A tyrosine on one of the target's helices stands out in this site, which runs from helical leucines and alanines to loops bearing a phenylalanine and several charged residues. The target is the stage 0 sporulation protein A homolog from Peptococcaceae, possibly a single domain of it, and the binder is a 79-residue minibinder. All structures and outcomes here come from computation, not measurement.

Target: MARIAIVEDFPAIRELYKYALEPMQAVIQDYPTGSEAIKQLPDFGPDLLILDHRLPDMTGNAIIEHLPQIQSIPIIVISGYLDPEILPRYESLGVSKILAKPIDLALLLEQVSQLLNSAAPS

Starting binder: RISRISSGDLEIITITITADDGKTYTFYIVIRDGQIRVFIYASDPEFADFMREILEEYPDVDYEIDKSDDVAIVHIYFN

Computed backbone of the complex, before any changes:
């Protein structure tokens, strides 16, 4: 059973992601801040991370930089603010996909399914 | 534009409306067990104030509204 982590400060958006991902039948844990994610992600052990770029206490890249082991799993970054400087930063950190807000939930489900299938252990 | 996710007793219908000024309003209609929740993501932060004024006239409807510099997020509970 796949384990999916979500880092997003807006409660309504976290609920939307959980609804959209129900077909995956995954274990989902969400975190409202970067600090909570950094503290708890190692114990959760996610197979995929969904990460907002703008969080109340930090930007999403800071989470990856504090937890370099997280680069071994697929990471989807979701951003409402898509300037050209975001892309090179996340590409250097090995992020799998960058998606825009407002979230296309069908696209999110498709990307999560594809990334978990390609990342499945042999 | 309209899209749909269906899984068991869960339906999510997404409707995006673009106004003449380019502002967008994305409605996520979540239906489960005969209950409806509506989420609205608007590229207009003043939409939050507009919706608050409207929803305060309907005391039987619960709602949550969040706002940033760029967007309004409205969550409405229909019982």
């Amino acid at each position: 059973m796949a384990r999916i982590a979500i880092v997003e400060d807006f409660p309504a958006i976290r609920e939307l992601y959980k609804y959209a991902l129900e077909p995956m039948q995954a274990v989902i844990q969400d975190y409202p801040t970067g600090s909570e994610a950094i503290k708890q992600l190692p114990d959760f052990g996610p197979d995929l991370l969904i990460l907002d770029h703008r969080l109340p206490d930090m930007t999403g890249n800071a989470i990856i930089e504090h937890l370099p082991q997280i680069q071994s799993i697929p990471i989807i970054v979701i951003s409402g603010y898509l300037d050209p400087e975001i892309l090179p930063r996340y590409e250097s950190l090995g992020v799998s996909k960058i998606l825009a807000k407002p979230i296309d939930l069908a696209l999110l489900l498709e990307q999560v399914s594809q990334l978990l299938n390609s990342a499945a252990p042999s | 534009r309209i899209s749909r996710i269906s899984s068991g007793d869960l339906e999510i219908i997404t409707i995006t409306i673009t106004a003449d000024d380019g502002k967008t309003y994305t409605f996520y209609i979540v239906i489960r067990d005969g209950q409806i929740r509506v989420f609205i993501y608007a590229s207009d932060p003043e939409f939050a104030d507009f919706m608050r004024e409207i929803l305060e006239e309907y005391p039987d409807v619960d709602y949550e509204i969040d706002k940033s510099d760029d967007v309004a997020i409205v969550h409405i509970y229909f019982n």

The binder lays its strands across the site. Its L10, I12, V30 and F39 gather around that tyrosine, Y19, while its Y28 and Y41 meet the target's stretch from K101 to L105. Each mutant is made from the running best, initially this design, and edits always name binder residues.

F39->N/I73->L is worth a look, because it is predicted to impair binding greatly. The binder's F39 covers target A12, E15, L16 and Y19, whereas asparagine only grazes A12 and L16. L73 keeps isoleucine's contacts with target F10 and I13, so the lost ring is the likelier cause, though neither edit is tested alone.

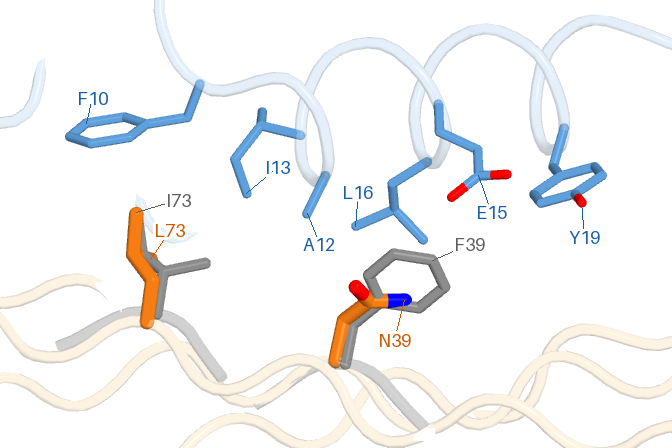
F39->N/I73->L near target F10, A12, L16 and Y19, with old side chains gray, new ones orange and target residues blue. These views use one predicted model apiece and draw its polar contacts as dashes; only those that persist from model to model count as bonds in the text.

R37->H/Y41->F is expected to weaken binding. Histidine gives up arginine's salt bridge to target E15 and only brushes E15 and Y19. Phenylalanine still rests against target I13, K101 and P102. The visible loss is at position 37, but the missing hydroxyl could also matter.

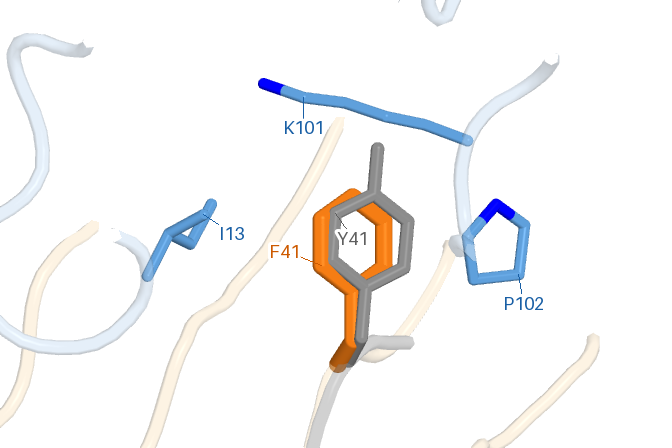
Y41->F beside target I13, K101 and P102.

Predicted binding strength for the S43->K/S68->D/D70->E/V71->E variant seems higher than for the running best. These loop positions previously made little or no contact. Now K43 hydrogen-bonds to the backbone of target G80 and K101, D68 and E70 form salt bridges with target R54, and E71 pairs with target K101. The binder's unedited D69 also reaches R54. Together these gains plausibly outweigh bringing acids near target D9 and D52, and all four edits carry forward.

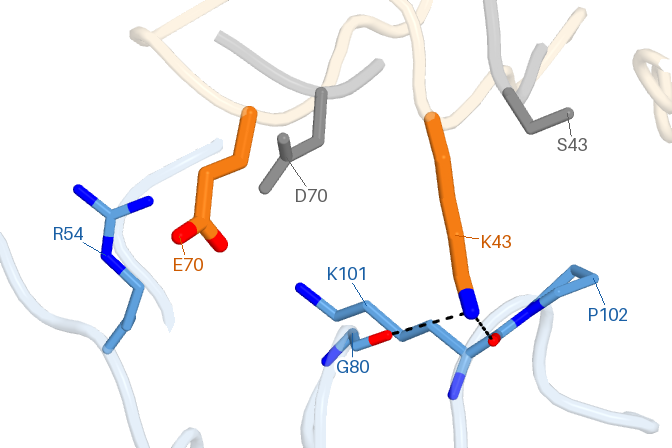
S43->K/D70->E with target R54, G80, K101 and P102.

The Y28->I/Y41->H/D69->Q/E70->Q mutant should, by prediction, bind far less avidly than the running best. Isoleucine retains contact with target L16 and L105 but cannot make tyrosine's hydrogen bond to the backbone of target I103. Both neutral glutamines forfeit salt bridges to target R54, while H41 stays against target K101 and P102. The polar losses probably share the blame.

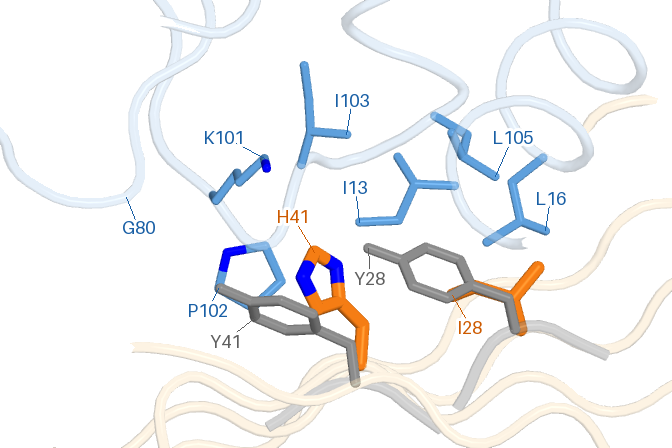
Y28->I/Y41->H among target L16, K101, P102, I103 and L105.

D66->N/H75->Y is worth a look, because it is predicted to leave binding about where it is. Asparagine preserves aspartate's hydrogen bond to the backbone of target A12. Y75 leans on target A12 and E15, which histidine hardly reaches, but the binder's R37 loses its bridge to E15. Gain and loss may cancel.

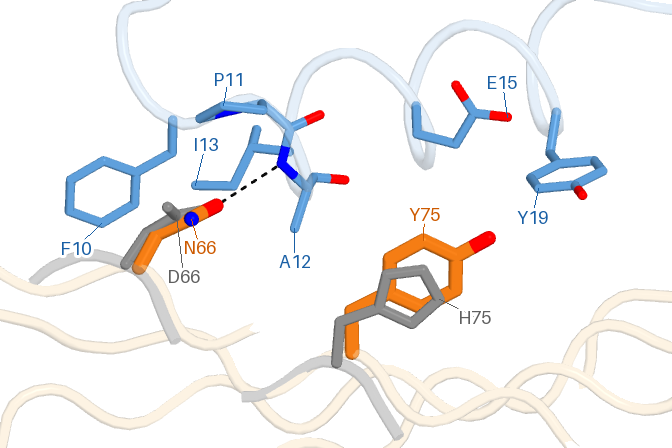
D66->N/H75->Y near target F10, A12 and E15.

D66->N alone is expected to leave binding essentially as is. Either side chain lies against target F10 and P11 and bonds to the A12 backbone, suggesting that the charge matters little here. The running best is unchanged.

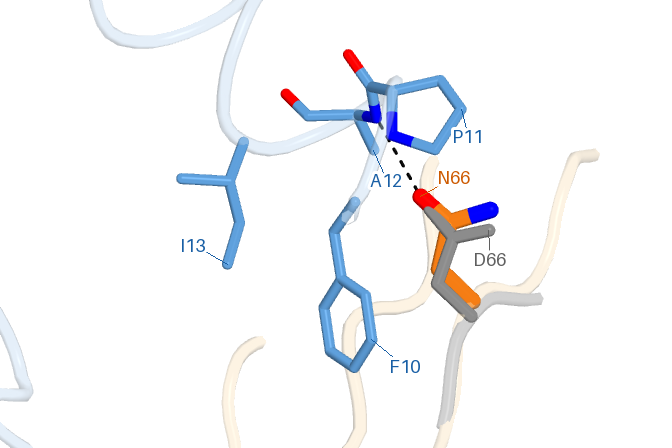
D66->N beside target F10, P11, A12 and I13.

Computed binding strength for the D66->N/Y77->I variant seems higher than for the running best. Since D66->N is neutral alone, the gain points to Y77->I or the combination, yet neither residue at 77 has a lasting target contact. Elsewhere, the binder's I5 reaches target L109 and its R37 settles against Y19, perhaps through a shift in the sheet. Both edits carry forward.

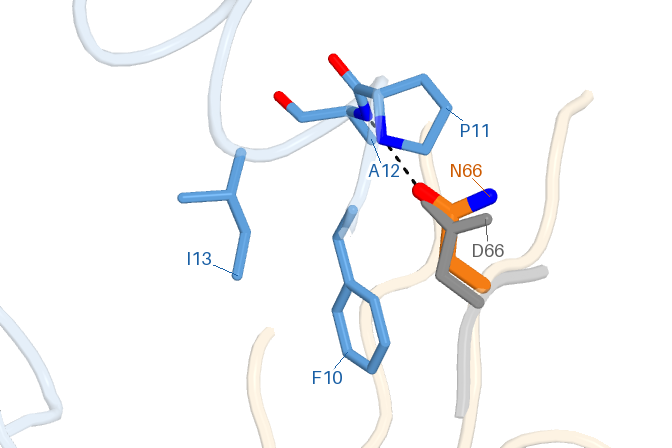
D66->N with target F10, P11, A12 and I13.

The S3->F/I12->M/V30->A/N66->L mutant should bind less avidly than the running best, as modelled. F3 finds no partner, M12 keeps target Y19 but loses A20, and A30 is too short to reach Y19. Leucine at 66 touches target F10 and P11 but cannot hydrogen-bond to the A12 backbone. Any of these changes could contribute.

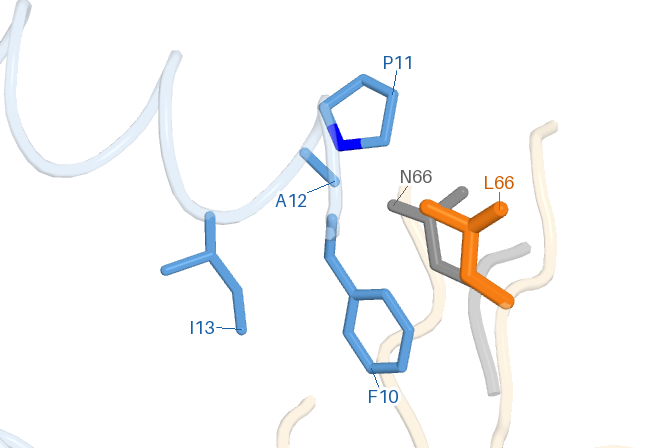
N66->L next to target F10, P11 and A12.

N66->E/H75->Y is worth a look, because it is predicted to impair binding. Glutamate keeps the bond to the target's A12 backbone and adds contact with P11, and Y75 hydrogen-bonds to target E15. The binder's R37, however, loses its salt bridge to E15, and the added contacts bring no net benefit.

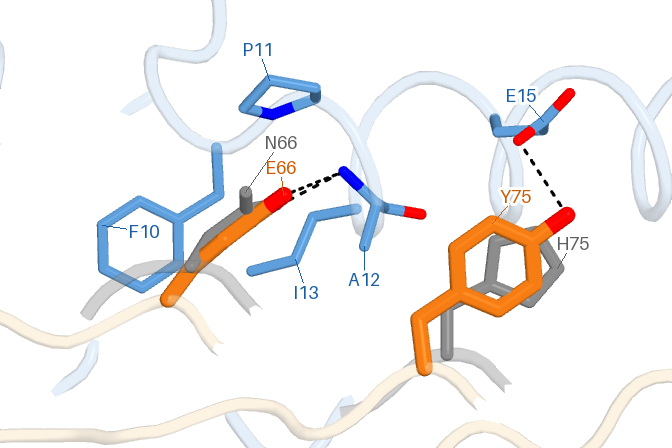
N66->E/H75->Y near target P11, A12 and E15.

N66->E alone is also expected to weaken binding, so Y75 is not needed for the decline. The A12 backbone bond survives, but the binder's R37 and I5 part from target E15 and L109. Because aspartate and asparagine were interchangeable earlier, glutamate's extra length is a likelier problem than its charge.

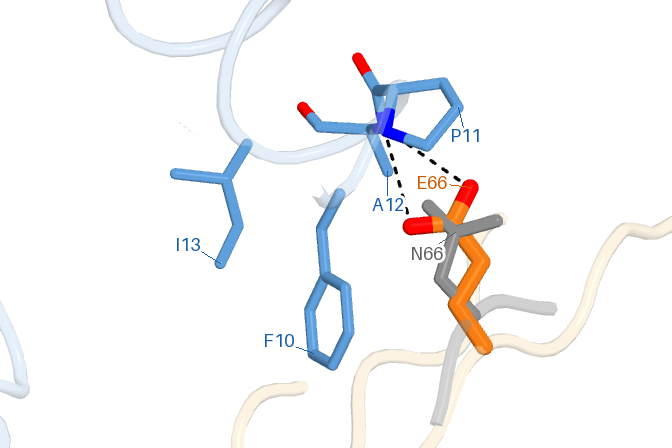
N66->E beside target F10, P11, A12 and I13.

Predicted binding strength for the L10->E/E64->Y/N66->D/D69->N variant seems far lower than for the running best. The binder's L10 lies against target Y19 and E22, and glutamate there sets one acid beside another. N69 reduces a salt bridge with target R54 to a hydrogen bond, while D66 keeps the A12 backbone bond. Y64 replaces an acid near target E15 with a hydrogen-bond partner, but the new repulsion and weaker pairing plausibly outweigh that relief.

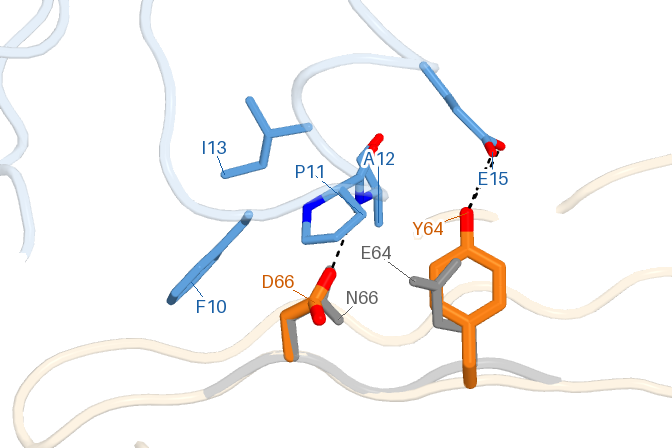
E64->Y/N66->D with target F10, P11, A12 and E15.

The I5->L/Y28->H/R37->K/D68->S mutant should, in the model, bind less avidly than the running best. L5 preserves contact with target A20, L105, A106 and L109, and K37 reproduces arginine's interactions with target E15 and Y19. Suspicion falls instead on H28, which misses the backbone of target I103, and S68, which drops a salt bridge to target R54.

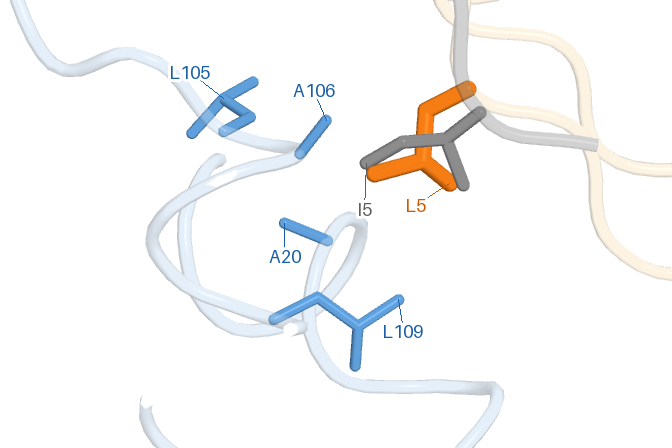
I5->L against target A20, L105, A106 and L109.

Y28->M/R37->K/E64->L/E70->W is worth a look, because it is predicted to impair binding severely. Methionine meets target L16 and L105 without bonding to I103. K37 again stands in for arginine, and L64 leaves the interface. Tryptophan touches target R54 but loses glutamate's salt bridge and its contact with target Y81, and the binder's D68 also lets go of R54. Hydrophobic contact appears a poor substitute for these polar links.

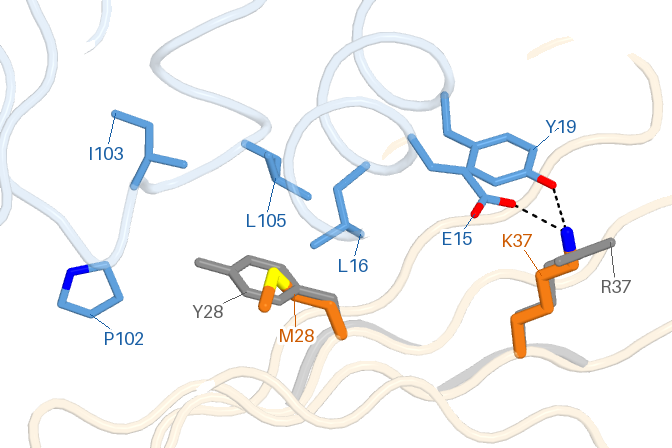
Y28->M/R37->K near target E15, Y19, I103 and L105.

I12->V/R32->S/F39->Y/E70->H is expected to leave binding roughly as is. V12 holds target Y19 and trades A20 for L105. Y39 keeps a ring against target A12 and L16 and hydrogen-bonds to E15. The binder loses salt bridges to target E22, E15 and R54, but H70 hydrogen-bonds to R54, and new bonds to target D104 and the L105 backbone may compensate. These edits are not kept.

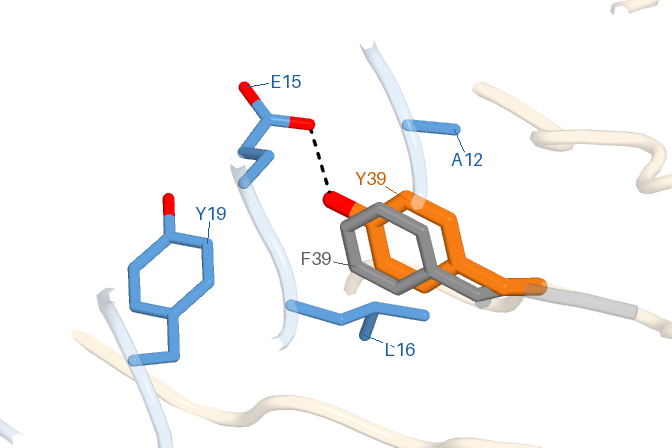
F39->Y among target A12, E15, L16 and Y19.

Computed binding strength for the T26->V/R37->V/F39->Q/E70->D variant seems far lower than for the running best. V26 still meets target P102, and D70 still pairs with target R54, though it leaves Y81. Valine at 37 abandons target E15 and Y19, and Q39 also loses Y19 despite bonding to the A12 backbone. Stripping long and aromatic side chains from this helix face is the likeliest cost.

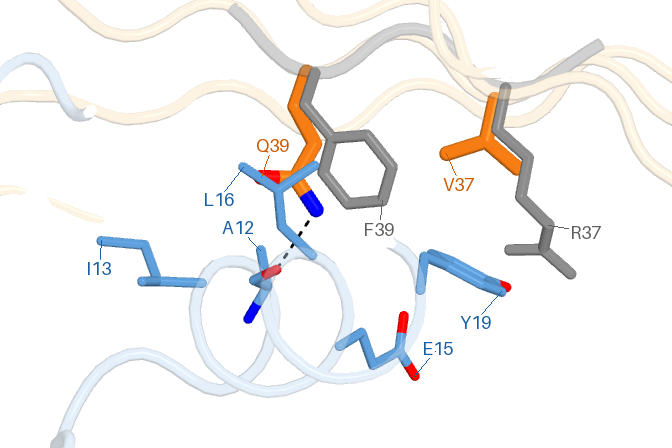
R37->V/F39->Q facing target A12, E15, L16 and Y19.

The I15->F mutant should, by prediction, bind more avidly than the running best. Neither side chain at this strand position keeps contact with the target, so the interface contacts do not explain the gain. Better packing within the binder is one possibility. The edit carries forward.

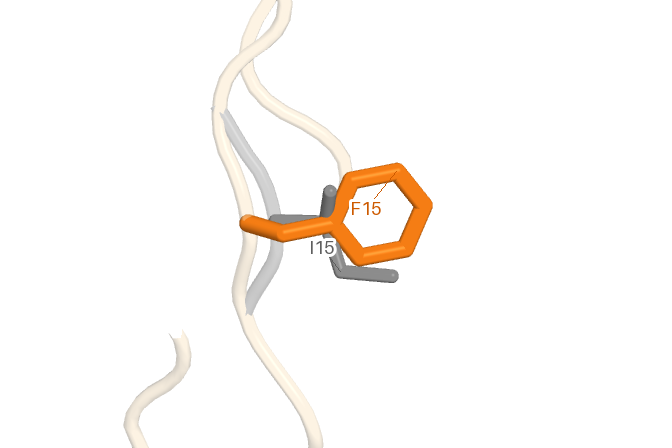
I15->F, with no target residue close enough to draw.

V30->A/E64->I is worth a look, because it is predicted to impair binding. Alanine again loses valine's contact with target Y19. I64 removes the acid near target E15 but merely skims A12, and the binder's I5 slips off target L109. The gap beside Y19 is a plausible cause, although V30->A is never isolated.

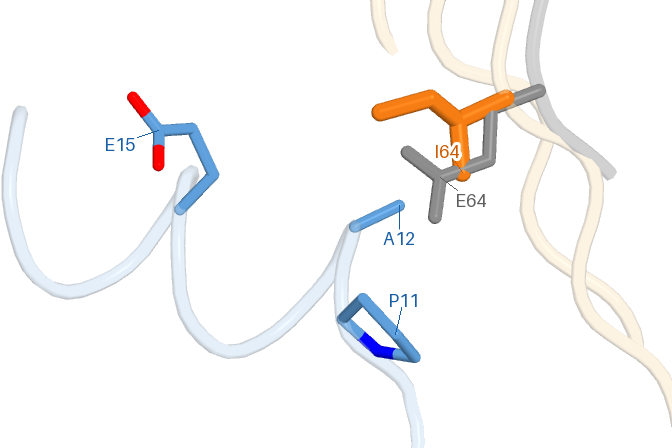
E64->I near target P11, A12 and E15.

The best design overall carries I15->F/S43->K/D66->N/S68->D/D70->E/V71->E/Y77->I. It is predicted to bind far better than the starting design, with a confidently modelled interface.

Final binder: RISRISSGDLEIITFTITADDGKTYTFYIVIRDGQIRVFIYAKDPEFADFMREILEEYPDVDYEINKDDEEAIVHIIFN

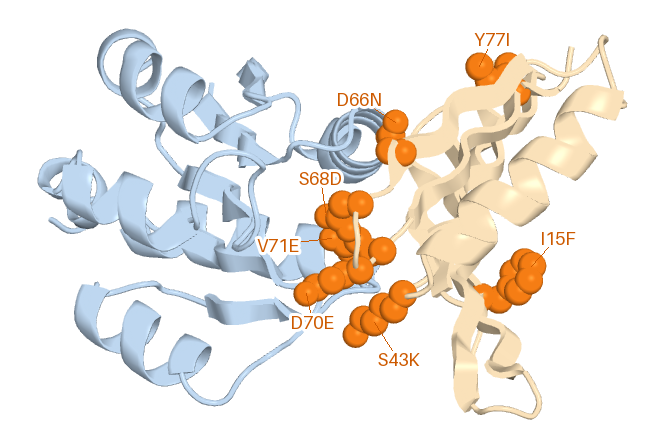
The final complex, with the target pale blue, the binder pale orange and side chains that differ from the start as orange spheres.

The predictions favor a hydrophobic sheet over the target's helices, with polar anchors around it. On the binder, that means an aromatic ring at 39 over target A12 and L16, aliphatic residues at 10, 12 and 30 around Y19, and one at 5 against L105 and L109. Tyrosine at 28 supplies both packing and a bond to the target's I103 backbone. A long basic residue suits 37, although its bridge to target E15 can be lost without a net predicted cost. Asparagine or aspartate fits 66, beside the target's A12 backbone.

In the binder's loops, the predictions favor lysine at 43 and acids from 68 to 71, facing target R54 and K101. Isoleucine at 77 and phenylalanine at 15 show that positions outside the interface also deserve attention. They disfavor glutamate at 66 and, on the evidence of combined edits only, replacing Y28, putting a polar amide at 39, shrinking 30 or 37, placing an acid beside target E22, or stripping the acids from around R54 without compensation.